# Reading the interface of a minibinder against a BrnT family toxin

The target was a BrnT family toxin from Alphaproteobacteria.

Target sequence: MWRTRFEWDDAKHKKNLRDRGFGFDQAARIFSGHVVEWLDDRFTYGEDRICALGMVDGRLYCIVYTMRGDTIRIISARLATRREQSLWP

Starting minibinder sequence: MSLKEELEKQLKIAEKELKKAGVEVIKVKGYLNEEGELIVYIFWKPKNKKNPNMLPVLVLNFVGKVKTPKDVKEVVEEAVKKLIELVNQ

Folding the sequences together gives this model.
């Protein structure tokens, strides 16, 4: 079972909740089930960003996160695009 | 040898073993936490003869409990085994 430690920028979480109708806490629930993950190949300064695709309550979410030791730091969360839906089994 | 030193050694061995098994491994990372868990991440590209640059770098993660350097070795070896099984299916 994957770890459940998460962190995020609270202002981004609140903006996501306001603009998209869900916060990072809701999106983080994808990590309790099956996820499809890949490296976000956009450059960051030495820090890997991982895209994670997972289903919660019939909706497919895409999270971008970084690894901070044993903690997932959520950078962004949105619903999956049509292209990303094709990666879901 | 400390758990951290053993981990660094085993991650290098894992990368070499994955390459020998025909896996296009990009990198292998590991994190030890305060609760005696080791989290191993393997970044790899699936084989695709059409256009490998169109496929994302996939991520496999594996968690195991560790108390001794022998445990670190076993957890990392199991992660490698899991990936080899996955790519051979």
């Amino acid at each position: 079972m994957w770890r459940t430690r998460f962190e995020w920028d609270d202002a981004k979480h609140k903006k996501n909740l306001r603009d998209r109708g869900f916060g990072f806490d809701q999106a983080a629930r994808i990590f309790s089930g099956h996820v499809v993950e890949w490296l976000d190949d956009r450059f960051t300064y030495g820090e890997d960003r991982i895209c994670a695709l997972g289903m919660v309550d019939g909706r497919l979410y895409c999270i971008v996160y970084t690894m901070r030791g044993d903690t997932i730091r959520i950078i962004s969360a949105r619903l999956a695009t049509r292209r990303e839906q094709s990666l879901w089994p | 040898m400390s758990l951290k030193e053993e981990l660094e050694k085993q991650l290098k061995i894992a990368e070499k073993e994955l390459k020998k098994a025909g896996v296009e491994v990009i990198k292998v990372k590991g994190y030890l936490n305060e609760e005696g868990e080791l989290i191993v991440y393997i970044f790899w590209k699936p084989k695709n003869k059409k256009n490998p640059n169109m496929l994302p770098v996939l991520v496999l993660n594996f968690v195991g409990k560790v108390k001794t350097p022998k445990d670190v070795k076993e957890v990392v070896e199991e992660a490698v085994k899991k990936l080899i099984e996955l790519v051979n299916q």

Nothing was measured experimentally; all structures and binding effects are computational predictions.

## The binder's first and third strands

Per the model, binding after the swap V59W fell far below that of the starting design, the first reference. Val59, on the binder's third strand, had hydrogen-bonded backbone to backbone with target Glu37 and nestled against target Glu37, Trp38 and Ile50. With tryptophan, no reliable complex was predicted, probably because the large indole could not fit where valine had.

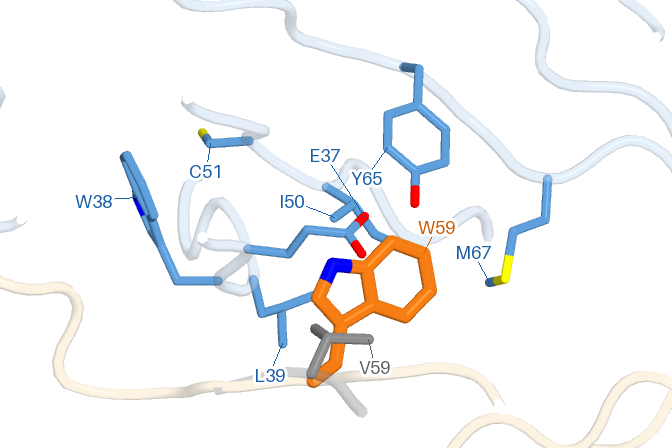
V59W laid onto the earlier pose near target Glu37, Trp38 and Ile50, with the old side chain gray, the new one orange and target residues blue. The close-ups each come from a single predicted structure, whose polar contacts are dashed; some don't hold up in repeat predictions, and the text doesn't count them.

After K29L, the binder showed a large loss in predicted affinity. Lys29, on its first strand, had formed a salt bridge with target Asp48. Leucine has no charge to offer that carboxylate, which may explain why the variant could not be placed with confidence.

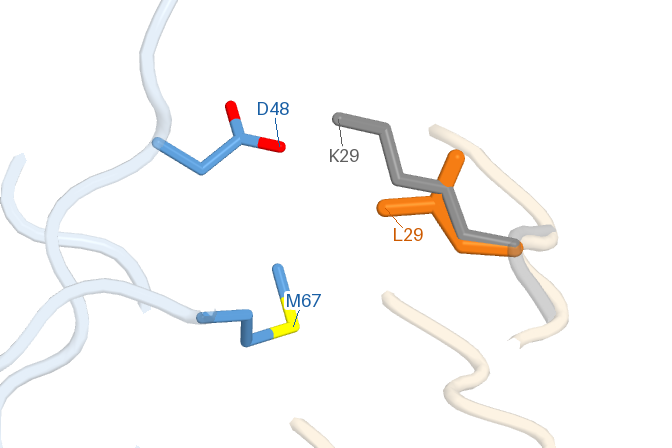
K29L laid onto the earlier pose, with target Asp48 and Met67.

Once L58H was introduced, the design became a weaker binder in the prediction. Binder Leu58, on the third strand, had only grazed target Glu37 and Trp38, yet histidine left the binding mode uncertain. Such light contacts did not explain the loss.

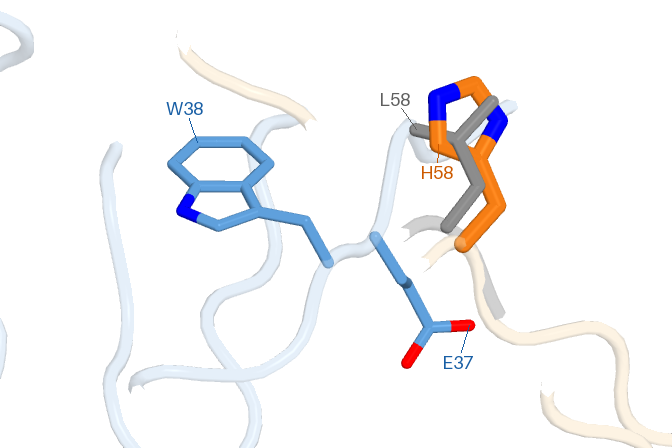
L58H beside target Glu37 and Trp38.

Modelled binding after N61R moved sharply upward, and this variant became the reference. Asn61, on the binder's third strand, had hydrogen-bonded to target Glu37. Arginine only brushed target Thr4, Glu37, Tyr65 and Ile72, while binder Tyr41 gained contact with target Tyr65. A positive charge near the glutamate, the added aromatic packing, or both may have been responsible.

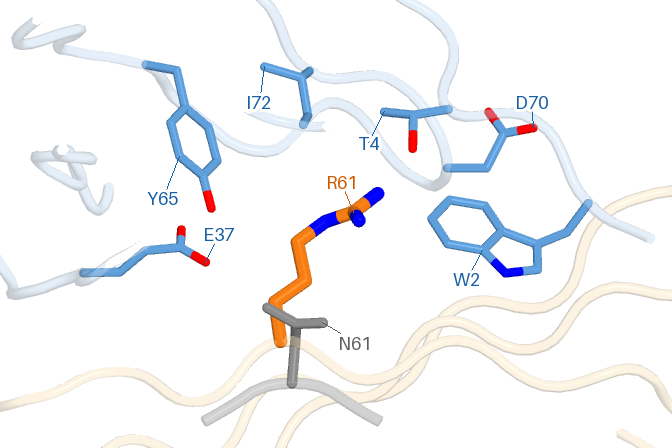
N61R among target Thr4, Glu37, Tyr65 and Ile72.

## Around target Asp48 and Asp70

After K27Y, the binder lost predicted affinity relative to the new reference. Its first-strand Lys27 had formed a salt bridge with target Asp48, which tyrosine hardly reached. Elsewhere, binder Asn53 gained a hydrogen bond to target Ser86, binder Leu55 settled against target Trp38 and Leu87, and binder Pro56 left that tryptophan. The additions apparently did not repay the lost charge pair.

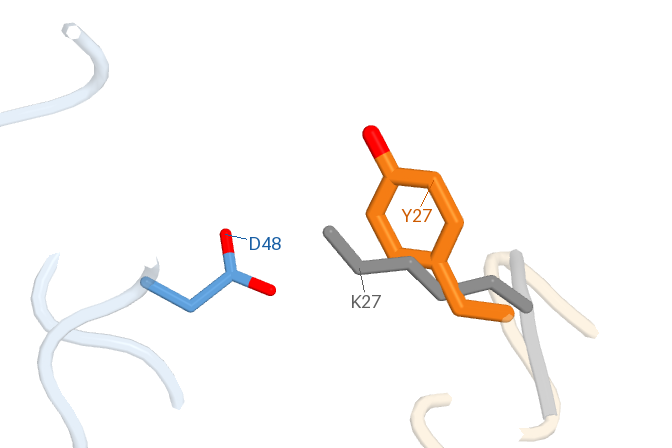
K27Y beside target Asp48.

With K29G, the design became a far weaker binder in the model. The salt bridge from binder Lys29 to target Asp48 was removed, and no dependable arrangement emerged. Glycine can also destabilize a strand, but since leucine had fared badly too, the missing charge was the simpler inference.

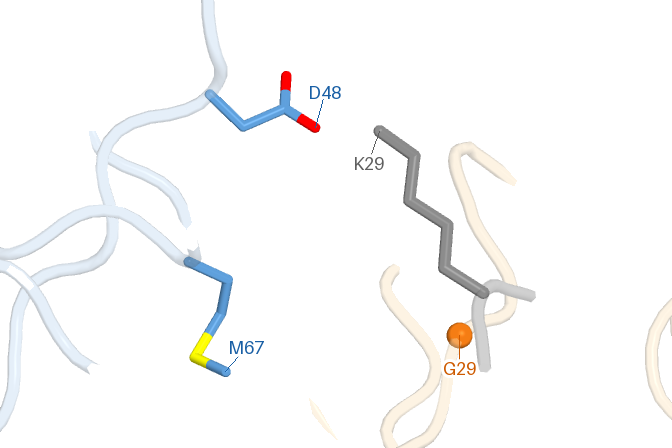
K29G with target Asp48 and Met67.

Computed binding after N33D moved downward. Asn33, on the binder's first strand, had rested against target Asp70 and hydrogen-bonded to it. Aspartate kept the contact but brought like charges together. Repulsion probably outweighed the gains made by binder Arg61, which formed a salt bridge with target Glu37 and touched target Phe31 in this variant.

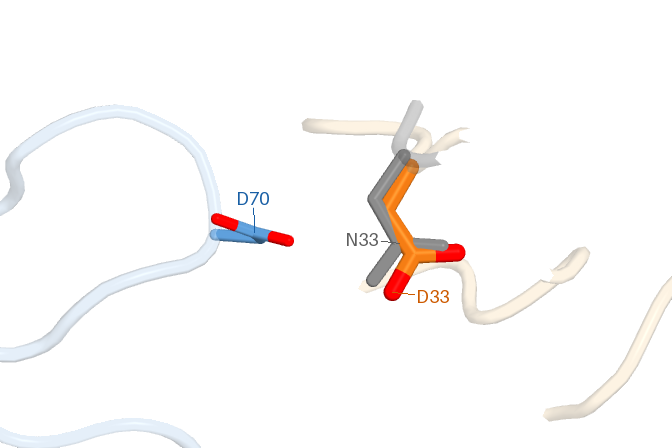
N33D beside target Asp70.

After F43N, the binder suffered a large drop in predicted affinity. Phe43, on its second strand, had lain across target Leu39, Asp48, Ile50 and Met67, a mostly hydrophobic patch. The variant had no convincing bound position, suggesting that a small polar amide could not cover this surface as the ring had.

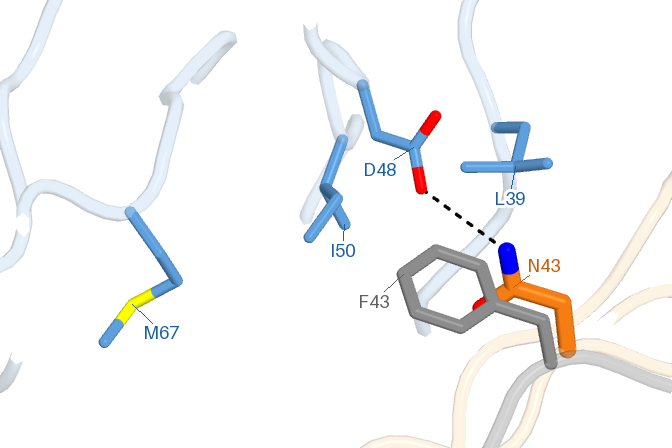
F43N with target Leu39, Asp48, Ile50 and Met67.

Once N33H was introduced, the design was predicted to bind more weakly. Histidine still leaned on target Asp70 but lacked the hydrogen bond made by binder Asn33. Both replacements at this position lost that bond, so a well-placed donor seemed to matter beyond simply avoiding negative charge.

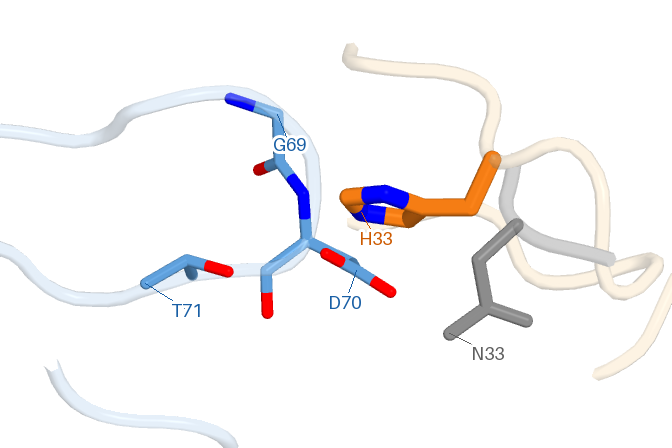
N33H near target Gly69, Asp70 and Thr71.

## Near and far from target Trp38

Per the model, binding after P69E stayed about level, and the swap was not kept. Position 69 lay in the binder's second helix, where neither proline nor glutamate made lasting contact with the target.

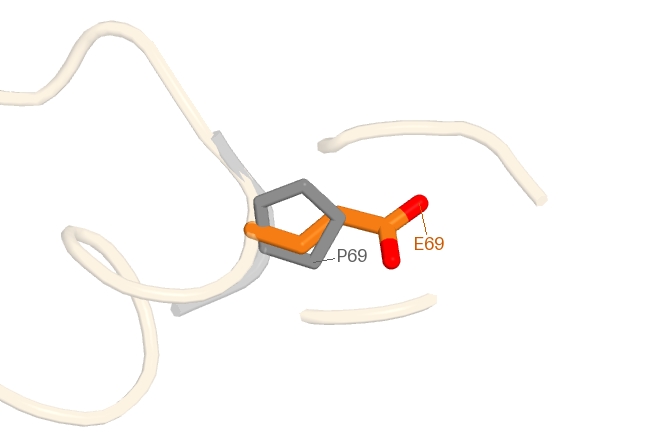
P69E, with no target residue close enough to be drawn.

After V59Y, the binder showed a steep loss in computed affinity. Binder Val59's snug fit against target Glu37, Trp38 and Ile50 gave way to a complex too uncertain to interpret. Tyrosine thus echoed tryptophan, strengthening the inference that bulky rings here obstructed the pairing of binder and target strands.

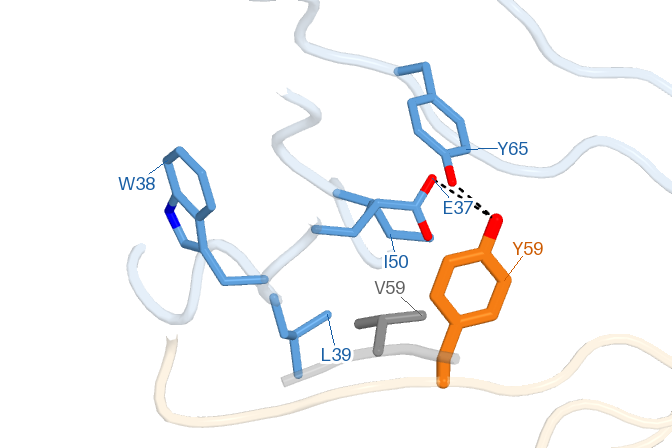
V59Y among target Glu37, Trp38, Leu39, Ile50 and Tyr65.

With P56S, the design became neither clearly tighter nor weaker in the prediction, so the reference still carried N61R alone. Pro56, in a binder loop, had touched target Trp38. Serine held no persistent contact, while binder Lys29 gained one with target Met67. Either the proline contributed little or the new contact compensated.

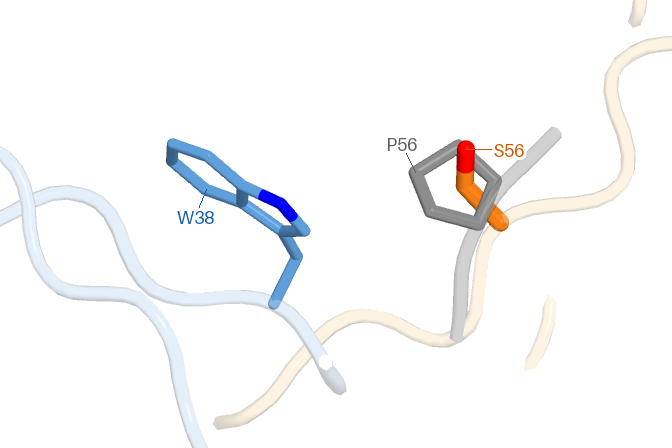
P56S beside target Trp38.

## The target's N-terminus and the paired strands

Predicted binding after E37V moved upward, making this variant, with N61R retained, the reference. The binder's own Glu37, on its second strand, had contacted target Trp2 and hydrogen-bonded to the backbone of target Arg3. Valine gave up that bond but stayed against the tryptophan, which gained a hydrogen bond from binder Glu35 and contact with binder Ile39. A nonpolar, strand-favoring residue may have helped seat the indole.

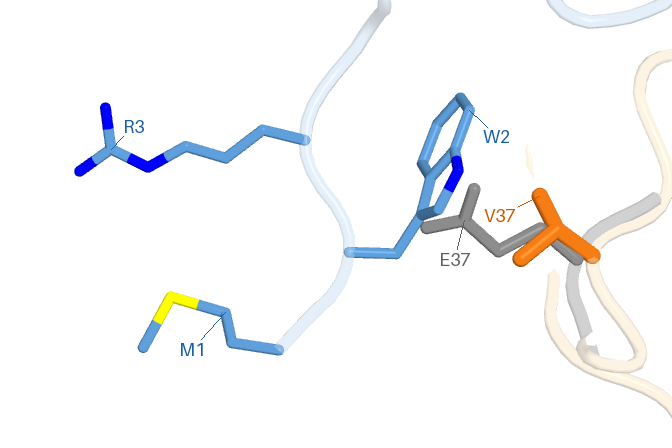
Binder E37V near target Met1, Trp2 and Arg3.

After V57I, the binder showed rough parity in predicted affinity, and valine was retained. On the binder's third strand, both residues lay against target Leu39 and shared a main-chain hydrogen bond with it. The extra carbon seemed tolerated without adding anything useful.

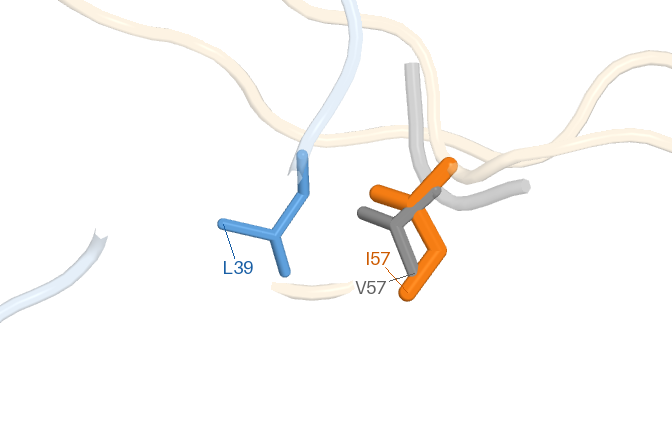
V57I beside target Leu39.

Once R61M was introduced, the design became a much weaker binder in the model. Methionine skimmed target Glu37 and Tyr65, without arginine's light contacts to target Thr4 and Ile72. Binder Glu35 lost its hydrogen bond to target Trp2, and binder Ile39 and Phe43 parted from target Asp70 and Met67, respectively. A long but neutral side chain appeared insufficient.

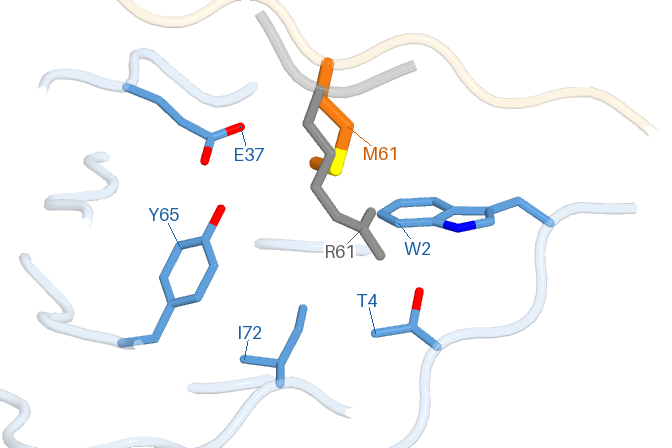
R61M among target Trp2, Thr4, Glu37, Tyr65 and Ile72.

Computed binding after R61N, a return to the starting residue, moved far downward. Asparagine regained its hydrogen bond to target Glu37, and binder Tyr41 traded packing against target Tyr65 for a hydrogen bond. Again, binder Glu35 lost its bond to target Trp2 and binder Phe43 its contact with target Met67. Both neutral replacements thus suggested that arginine's charge and reach supported the surrounding interface.

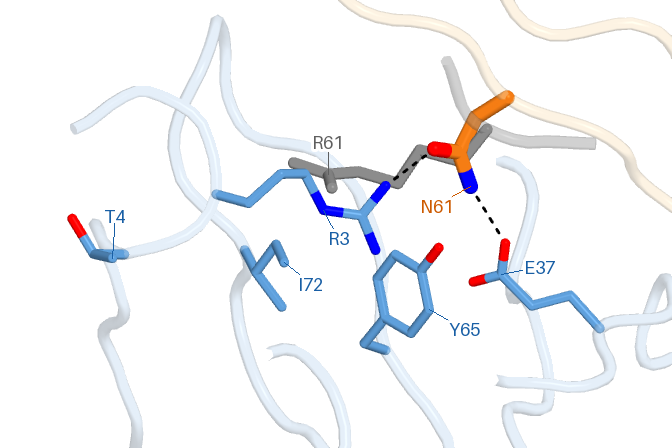
R61N among target Thr4, Glu37, Tyr65 and Ile72.

## The loop before the binder's third strand

After L55P, the binder gained predicted affinity over the reference, and the swap was kept. Binder Leu55 had made no consistent contact there, whereas proline tucked against target Trp38 and Leu87. Binder Asn51 also gained hydrogen bonds to the backbone and side chain of target Ser86. Proline restricts backbone motion and may have held the loop in a shape that suited this surface.

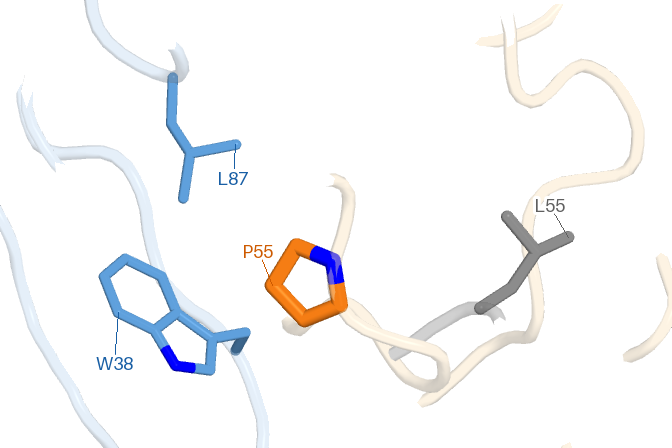
L55P with target Trp38 and Leu87, the old binder laid onto the new pose.

## The whole interface

The best design combined N61R, E37V and L55P. It was predicted to bind far better than the start, with a confidently modelled interface.

Final sequence: MSLKEELEKQLKIAEKELKKAGVEVIKVKGYLNEEGVLIVYIFWKPKNKKNPNMPPVLVLRFVGKVKTPKDVKEVVEEAVKKLIELVNQ

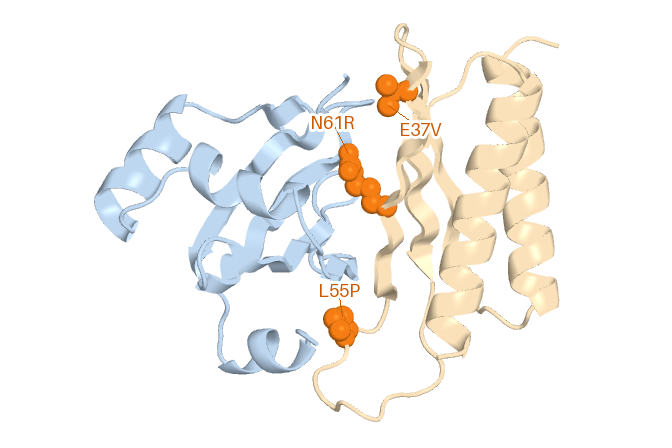
The final complex, with the target pale blue, the binder pale orange and side chains that differ from the start as orange spheres.

The predictions favored a binder whose third strand paired with target Glu37 and Leu39 through compact, branched residues: valine at 59, and valine or isoleucine at 57. Alongside, binder Phe43 and Tyr41 covered the hydrophobic surface around target Ile50 and Met67, although only Phe43 was tested by a swap.

Around that core, they favored binder Lys27 and Lys29 facing target Asp48, binder Asn33 bonding to target Asp70, and binder Arg61 near target Glu37, despite its light contacts. At the edges, small nonpolar residues were preferred: binder Val37 against target Trp2, and binder Pro55 against target Trp38 and Leu87.

On the binder, the predictions argued against large aromatic rings at 59, neutral replacements at 27, 29 or 61, a small polar residue at 43, aspartate or histidine at 33, and histidine at 58.